# Fitting a minibinder to a YopX domain protein

The surface this binder covers is a patch of strands and loops on a YopX protein domain-containing protein from Tissierellia, where aromatic rings alternate with acidic side chains.

Target sequence: MGKIYAHTYISEEVDLRCQMVRFLVEESDGYKVAFPEEQFKDDDAFYNGYDLLKTDDAKKVGEDNDGFSKWETWQGELDDDKKVKLICYLSEYPIYNIIFTKNGEDIYQINDFRNLYSFSESALNKLQSAFPDLDYFIFK

Starting binder, 63 residues: SPPLDMEGMDAEEAARELLKFAKENGASEDVISYIEELAEMEDSPEAYIRAVASHEKLLRQLQ

Computed backbone of the complex, before any changes:
């Protein structure tokens, strides 16, 4: 599939947001996270999750310059300890851009803090089963 | 100009509309060049997500 399969939003309601975050993390065994180099130093939100996710065992897997900043993408694994910490963190602080992976495949992505993308029919079906009342847009 | 409603666009449409929006709102040469590159990409999830993200960053600068 050359297209995003579906889009929805991470809920702003605290309880539902916490449930969604737990679902995303528990479906995953890894992550890819993007952080800006120094150009956004004074906007802490773009660095949410930095200390938790940009760890010594994470690997830099990409760079991109979008005209606003240079962005670095780091890839790591989600063991049980990181899952607990990440669920707690995301329940309180949104992360700018994080891709959830399983068996090396991208399954979900949070982009621009609240946009939630699913990358397959299977991923969407699981998400919709867990959260049937959300507003989903399915791409052609 | 008003913010884009990109839901329902494919990646090519999103990039084209974003380029017009960026030029109308005085985006930098570096941002415009990046969006032009997105418009040349194959219609893909990556291209669409990058267009949406660039739009949101432009909106933040206008605030």
């Amino acid at each position: 599939m050359g297209k995003i399969y579906a889009h929805t939003y991470i809920s702003e309601e605290v309880d539902l947001r916490c449930q969604m975050v737990r679902f995303l993390v528990e479906e995953s065994d890894g992550y890819k996270v993007a952080f800006p180099e120094e150009q956004f130093k004074d906007d802490d939100a773009f660095y949410n999750g930095y200390d938790l996710l940009k760890t010594d065992d994470a690997k830099k897997v990409g760079e991109d310059n979008d005209g606003f900043s240079k962005w670095e993408t780091w890839q790591g694994e989600l063991d049980d300890d990181k899952k607990v910490k990440l669920i707690c963190y995301l329940s309180e602080y949104p992360i700018y851009n994080i891709i959830f992976t399983k068996n090396g495949e991208d399954i979900y992505q949070i982009n621009d803090f609240r946009n939630l993308y699913s990358f397959s029919e299977s991923a969407l079906n699981k998400l919709q089963s867990a959260f049937p009342d959300l507003d989903y847009f399915i791409f052609k | 100009s008003p913010p884009l409603d990109m839901e329902g666009m494919d990646a090519e449409e999103a990039a084209r509309e974003l380029l017009k929006f960026a030029k109308e709102n005085g985006a930098s040469e570096d941002v415009i060049s990046y969006i032009e590159e997105l418009a040349e990409m194959e219609d893909s999830p990556e291209a669409y997500i990058r267009a949406v993200a660039s739009h949101e960053k432009l909106l933040r600068q206008l605030q």

The binder's third helix supplies most of the contacts. It runs from a hydrophobic patch around target I4 and Y117, past the acidic D64, D66 and D112, to target F68. Its second helix lies against target residues 65 to 68.

All structures and binding outcomes here come from computation, and none has been measured. Each trial changes the parent, meaning the best binder so far, and is compared with it.

## 1. M9I

How does M9I affect binding? Very unfavourably, by prediction. Binder M9 sits in a loop and only grazes target F139, yet with isoleucine there, no reliable complex emerges. So slight a contact does not explain the loss.

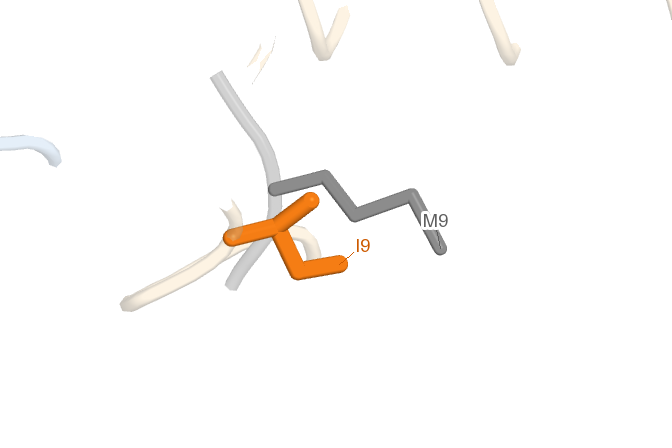
M9I overlaid on the parent's pose, with the old side chain gray and the new one orange; target residues, blue in these close-ups, are too distant to appear. Throughout, dashed lines are the polar contacts of just the one model drawn; the text counts only contacts that most of the models share.

## 2. Y34W/Y48H

Is Y34W/Y48H likely to improve, impair or maintain binding? It likely impairs it severely. In the parent, Y34 of helix 2 rests on target N65 and D66, and Y48 of helix 3 on target I4, Y117 and F139. The variant has no dependable placement. Tryptophan may be too bulky, or histidine too polar for its hydrophobic neighbours.

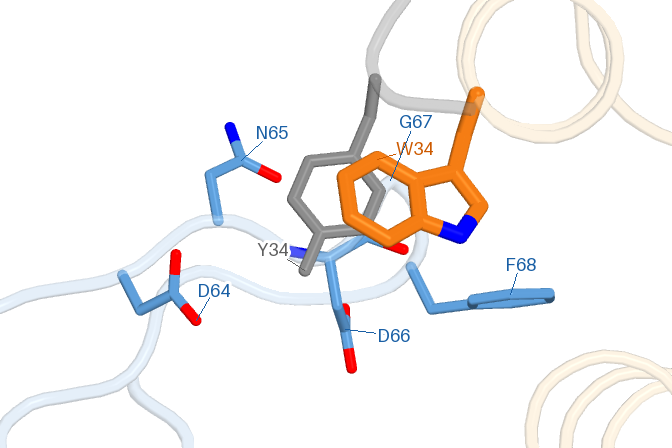
Y34W with target D64, N65, D66, G67 and F68.

## 3. A53M

Does A53M disrupt association with the target? Yes, the prediction is for severe disruption. Binder A53, midway along helix 3, lightly touches target Y96 and N111. With methionine, the binder cannot be placed with confidence, which suggests too little room for a long side chain.

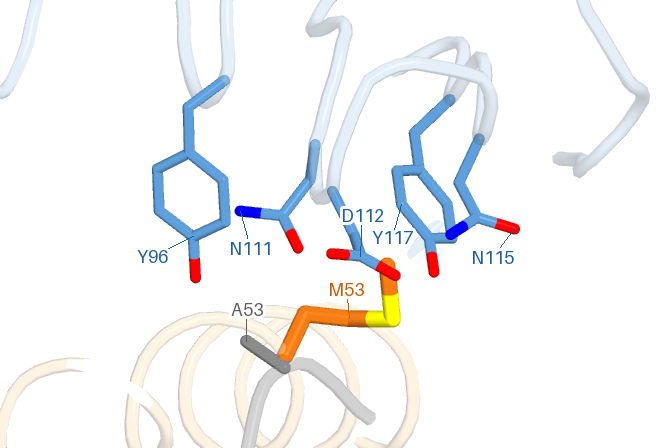
A53M overlaid on the parent's pose, with target Y96, N111, D112, N115 and Y117.

## 4. A53S/Q61L

Does A53S/Q61L bind more tightly than the parent? Yes, it is predicted to, and it becomes the parent. Serine stays small but adds a hydroxyl, which hydrogen-bonds to target Y96 and D112. At the end of helix 3, leucine keeps glutamine's contact with target F68 and adds F40, plausibly a good match of hydrophobic surfaces. Binder K57 also reaches target F40, and binder R60 gains a salt bridge to target D43. Neither change can be credited alone.

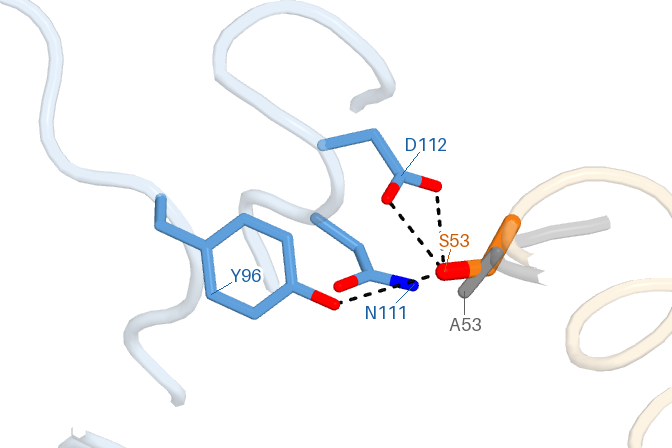
A53S with target Y96, N111 and D112.

## 5. V52T

Would V52T make the binder better? Probably not; predicted binding looks unchanged, and valine stays. In helix 3, V52 skims target D112, N115 and Y117, while the similarly shaped threonine skims N111, D112 and Y117. Such loose contact seems indifferent to a hydroxyl replacing a methyl.

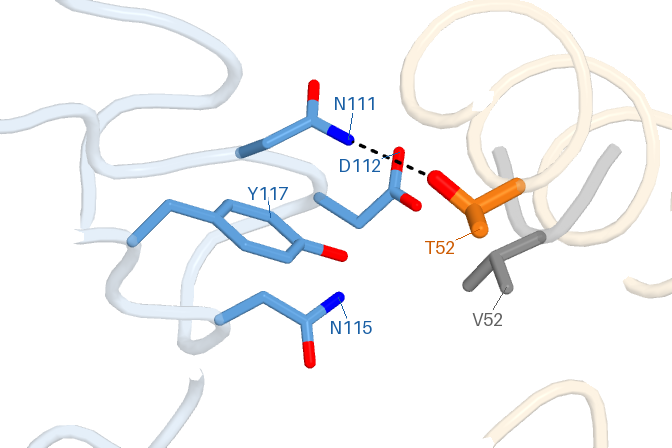
V52T with target N111, D112, N115 and Y117.

## 6. S28L/I49M

Is S28L/I49M good or bad for binding? Very bad, as modelled. The parent's loop residue S28 just brushes target G67, while I49 in helix 3 sits against target I4 and Y117. No convincing complex forms with the variant. Flexible methionine may fit less snugly than isoleucine, but the bulkier loop residue could also be responsible.

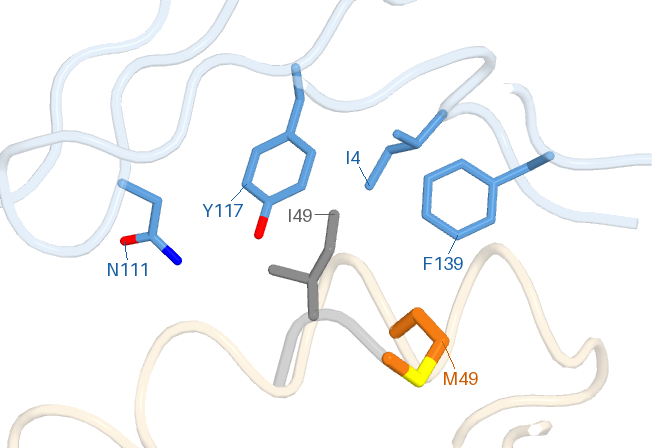
I49M overlaid on the parent's pose, with target I4, N111, Y117 and F139.

## 7. S54V/L61P

What effect does S54V/L61P have on binding? The computed effect is neutral, so the parent stands. In helix 3, serine 54 grazes target F68, and valine grazes both F68 and D66. Proline gives up leucine's packing on target F40 and F68. Binder S53 trades its hydrogen bonds to target Y96 and D112 for one to N111, and binder P45 gains target F119. Either the gains offset the losses, or the lost contacts contribute little.

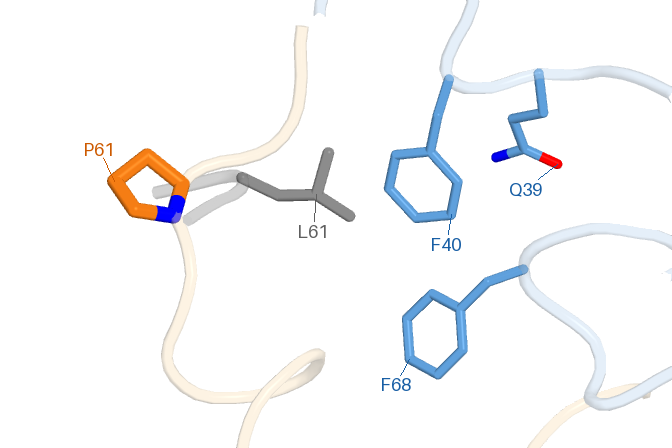
L61P with target Q39, F40 and F68.

## 8. D30Q/S54D

Should we expect D30Q/S54D to improve, impair or maintain binding? Expect it to impair binding badly. Both positions move from slight contact to packing, Q30 of helix 2 on target G67 and D54 on target F68. Binder Y34 shifts from target N65 toward G67 and F68, binder V31 loses G67, and the salt bridge from binder R50 to target D64 breaks. A new carboxylate near target D64 and D66 may be repelled, though its effect is not isolated.

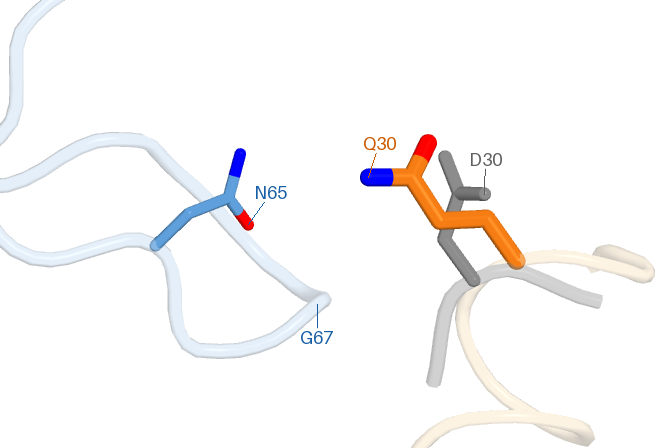
D30Q with target N65 and G67.

## 9. R50K/L61Y

Does R50K/L61Y disrupt association? No, it is predicted to promote it, and both changes are kept. Lysine in helix 3 preserves arginine's salt bridge to target D64. Tyrosine packs on target F40 and K41, where leucine met F40 and F68. Binder P45 gains target F119, while binder S53 loses its hydrogen bond to target D112. The broad ring may suit this aromatic edge, but it shares any credit with lysine.

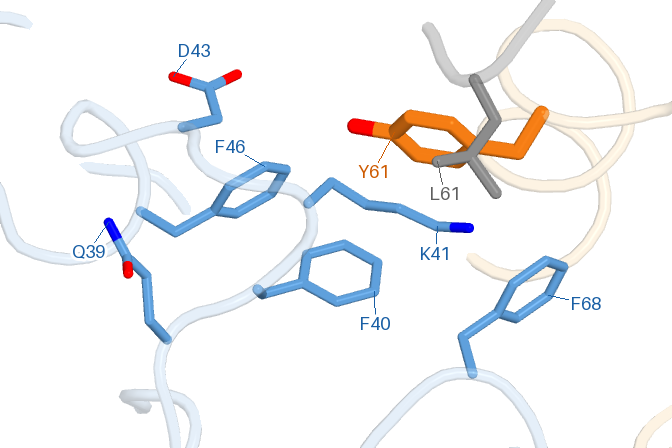
L61Y with target Q39, F40, K41, D43, F46 and F68.

## 10. E56Y

Does the E56Y variant hold the target more tightly? Yes, its computed binding is stronger, making it the new parent. Glutamate in helix 3 puts negative charge beside target D112. Tyrosine removes that charge and packs on target Y96, D112 and F113. Binder S53 regains its bond to D112, although binder K57 leaves target W71. Relief of repulsion and added aromatic packing probably both help.

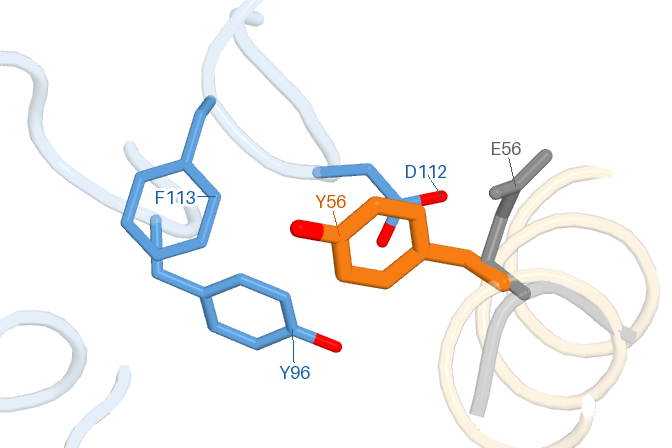
E56Y with target Y96, D112 and F113.

## 11. K50V

Would K50V give us a better binder? Probably not; the prediction is much worse. Short, uncharged valine cannot replace lysine's salt bridge to target D64 and makes no stable contact. The binder shifts, its E7 leaving target H7 and F137 and its Y34 losing a hydrogen bond to D64. New packing elsewhere does not compensate. A long, positive side chain here appears to hold the binder in register.

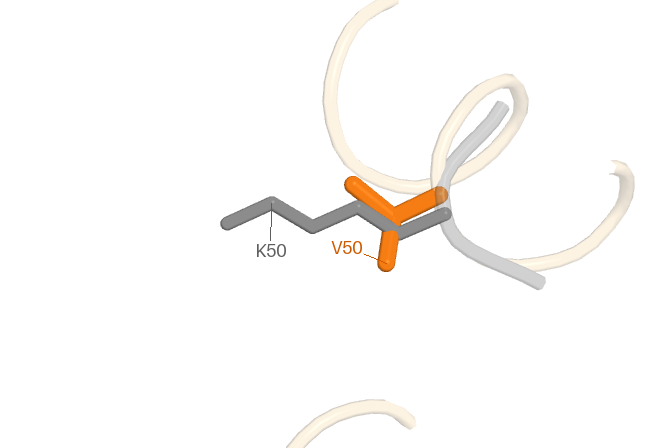
K50V with the parent overlaid on the variant's pose and no target residue near enough to show.

## 12. K57H/Y61S

Good or bad for binding: K57H/Y61S? Predicted to be very bad, with no reliable complex. In the parent's helix 3, K57 packs on target F40 and F68, pairs with D66 and hydrogen-bonds to Y96. Binder Y61 now lies against target F40, K41 and F46 and hydrogen-bonds to D43. Histidine lacks lysine's reach and dependable charge, and serine has no ring. Since proline at 61 was tolerated in an earlier pair, position 57 is the likelier cause.

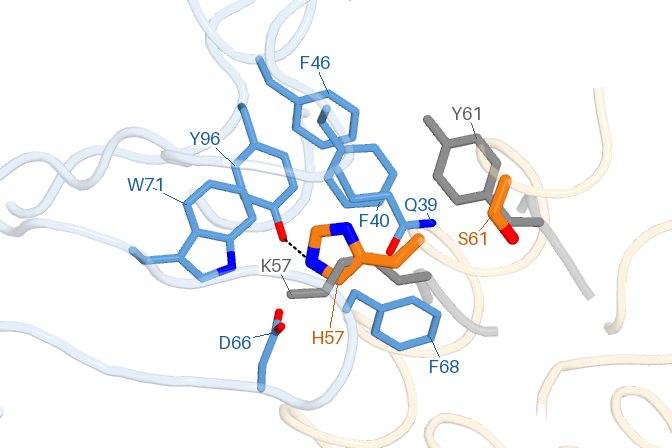
K57H/Y61S with target F40, F46, D66, F68, W71 and Y96.

## 13. Y48F

What does Y48F do to binding? The predicted effect is strongly unfavourable. Binder Y48 packs on target I4 and F139, and removing just its hydroxyl leaves no trustworthy placement. That hydroxyl has no evident bonding partner on the target, so the contacts leave this result unexplained.

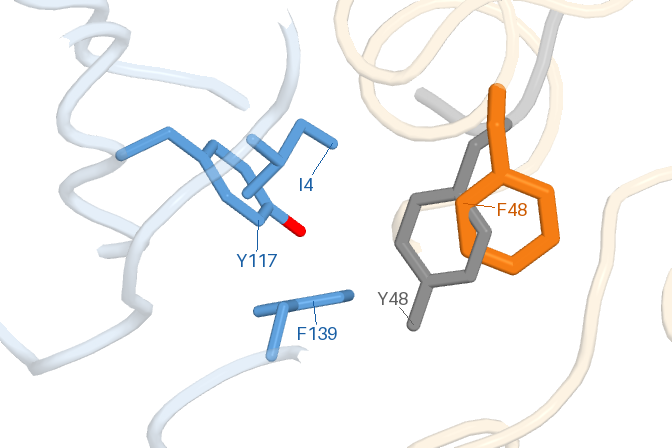
Y48F overlaid on the parent's pose, with target I4, Y117 and F139.

## 14. D30N/R60Q

Will D30N/R60Q improve, impair or maintain binding? It likely impairs it greatly. Asparagine 30 brushes target G67 much as aspartate does. Late in helix 3, however, glutamine loses arginine's salt bridge to target D43 and its packing on F46. The binder moves, breaking hydrogen bonds from its E7 and S53 to target H7 and Y96, respectively. The lost charge is the natural suspect, although both variants with a change at position 30 fare poorly.

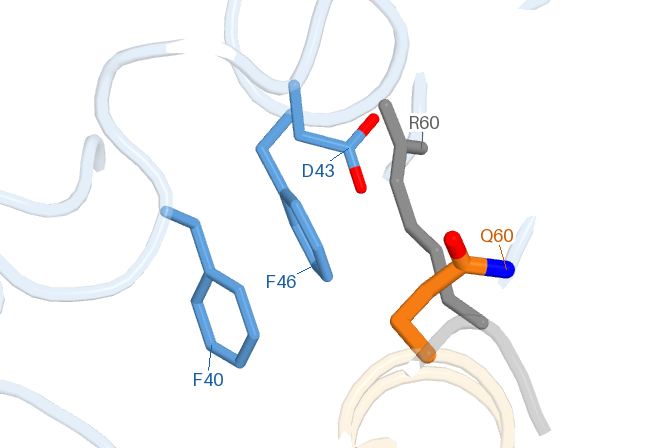
R60Q with the parent overlaid on the variant's pose, showing target F40, D43 and F46.

## 15. I49L/Y56N

Does I49L/Y56N disrupt association? Yes, the modelled association is weaker. Leucine retains isoleucine's contacts with target I4, Y117 and F119 but misses Q109 and N111. Asparagine hydrogen-bonds to target D112 but gives up tyrosine's packing on Y96 and F113. Binder S53 also switches from target Y96 and D112 to N111. The new hydrogen bonds apparently cannot make up for what is lost.

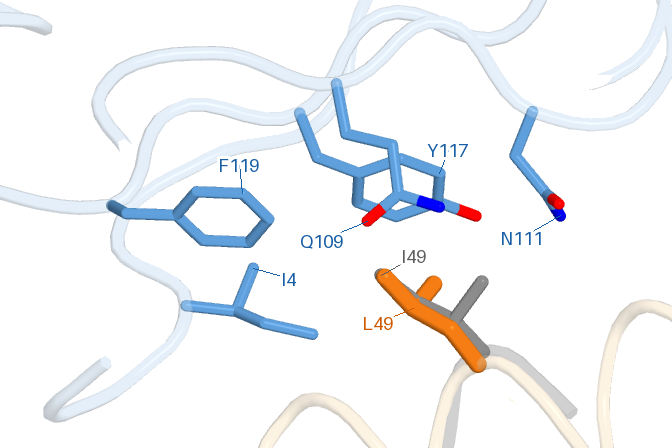
I49L with target I4, Q109, N111, Y117 and F119.

## 16. G8A

Does G8A bind more tightly than the parent? No, predicted binding is far weaker. Glycine in the binder's early loop just touches target F137, while alanine has no steady contact. Neighbouring E7 loses F137 too, and binder Y34 lets go of target D64. The loop may need a backbone shape that glycine adopts more easily.

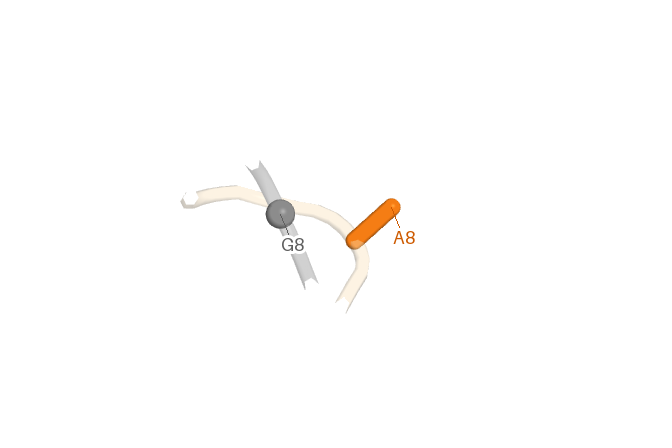
G8A with the parent overlaid on the variant's pose and no target residue within drawing range.

## 17. E7W/V52Y

Would E7W/V52Y improve the binder? Probably not; its predicted binding is worse. In the loop, tryptophan exchanges glutamate's hydrogen bond to target H7 for packing on H7, Y9, D135 and Y136, while keeping F137. Tyrosine 52 leaves valine's light contacts around target D112 and also meets H7, as does binder Y48. Meanwhile, binder Y34 stops packing on target D64, and binder I49 on target Q109. The added bulk may gain contact at the rim by loosening the centre.

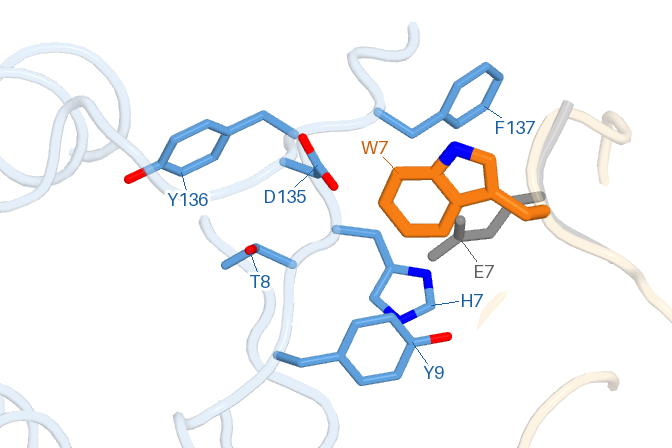
E7W with the parent overlaid on the variant's pose, showing target H7, T8, Y9, D135, Y136 and F137.

## 18. Y48I/Q63V

Is Y48I/Q63V good or bad for binding? The prediction is very bad, and no dependable complex appears. The parent's terminal Q63 has no lasting contact with the target, whereas Y48 rests on target I4 and F139. Suspicion falls on position 48, where even phenylalanine falls far short.

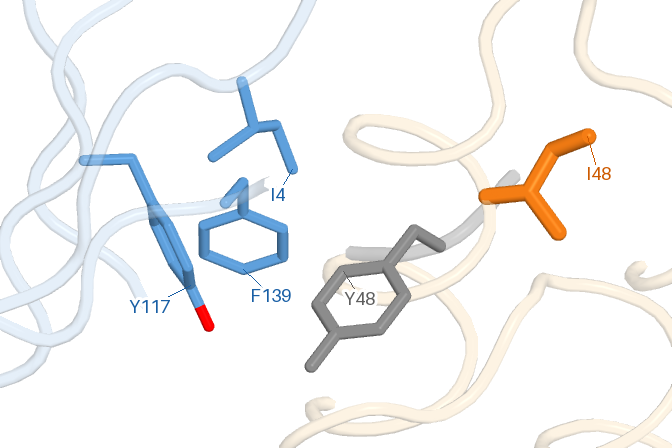
Y48I overlaid on the parent's pose, with target I4, Y117 and F139.

## 19. V31M

What is the effect of V31M on binding? Strongly unfavourable, as computed. Valine in helix 2 fits against target G67 and F68, while methionine keeps only F68. Binder Y56 and K57 pick up target F46, but binder E7 loses target H7 and F137, and binder Y34 loses its hydrogen bond to target D64. The longer side chain may prevent a close approach to the target's loop.

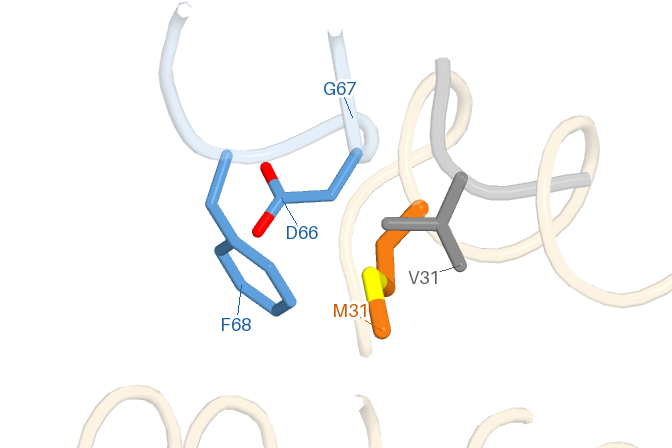
V31M with target D66, G67 and F68.

## What this target wants from a binder

The best design comes from trial 10 and carries R50K/A53S/E56Y/Q61Y relative to the start. It is predicted to bind far better than the starting design, with a confidently modelled interface.

Final binder: SPPLDMEGMDAEEAARELLKFAKENGASEDVISYIEELAEMEDSPEAYIKAVSSHYKLLRYLQ

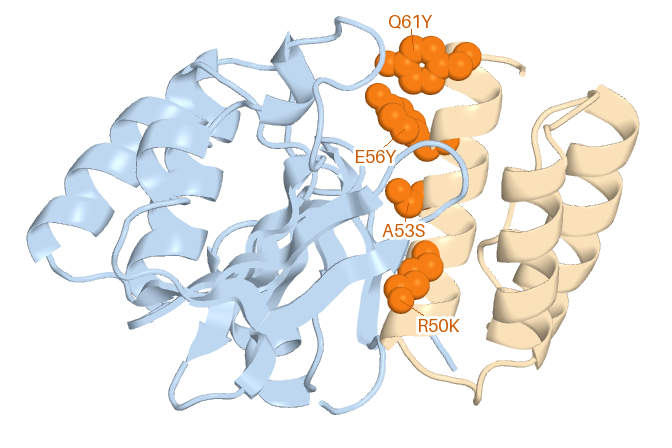
The final complex, with the target pale blue, the binder pale orange and side chains that differ from the start as orange spheres.

The predictions favor a third helix that meets the target's acids with long, positive side chains: binder K50, K57 and R60 opposite target D64, D66 and D43, respectively. The evidence is clearest at position 50, which was changed alone. They also favor tyrosine at 56, against target Y96, D112 and F113, and a small residue such as serine at 53. Tyrosine at 61 suits the edge around target F40, though its separate contribution is uncertain.

At the helix's other end, binder P45, Y48 and I49 cover the patch around target I4, and no variant replacing Y48 or I49 matches its parent. In helix 2, the predictions favor compact V31 against target G67 and F68, with Y34 beside target D64 to D66. They also favor leaving binder E7, G8 and M9 intact, however light some of their contacts look.

The things to avoid, on these predictions, are negative charge beside the target's aspartates, loss of the salt bridges, and long side chains at binder positions 31 and 53. Extra contacts at the rim are no bargain when the central ones loosen.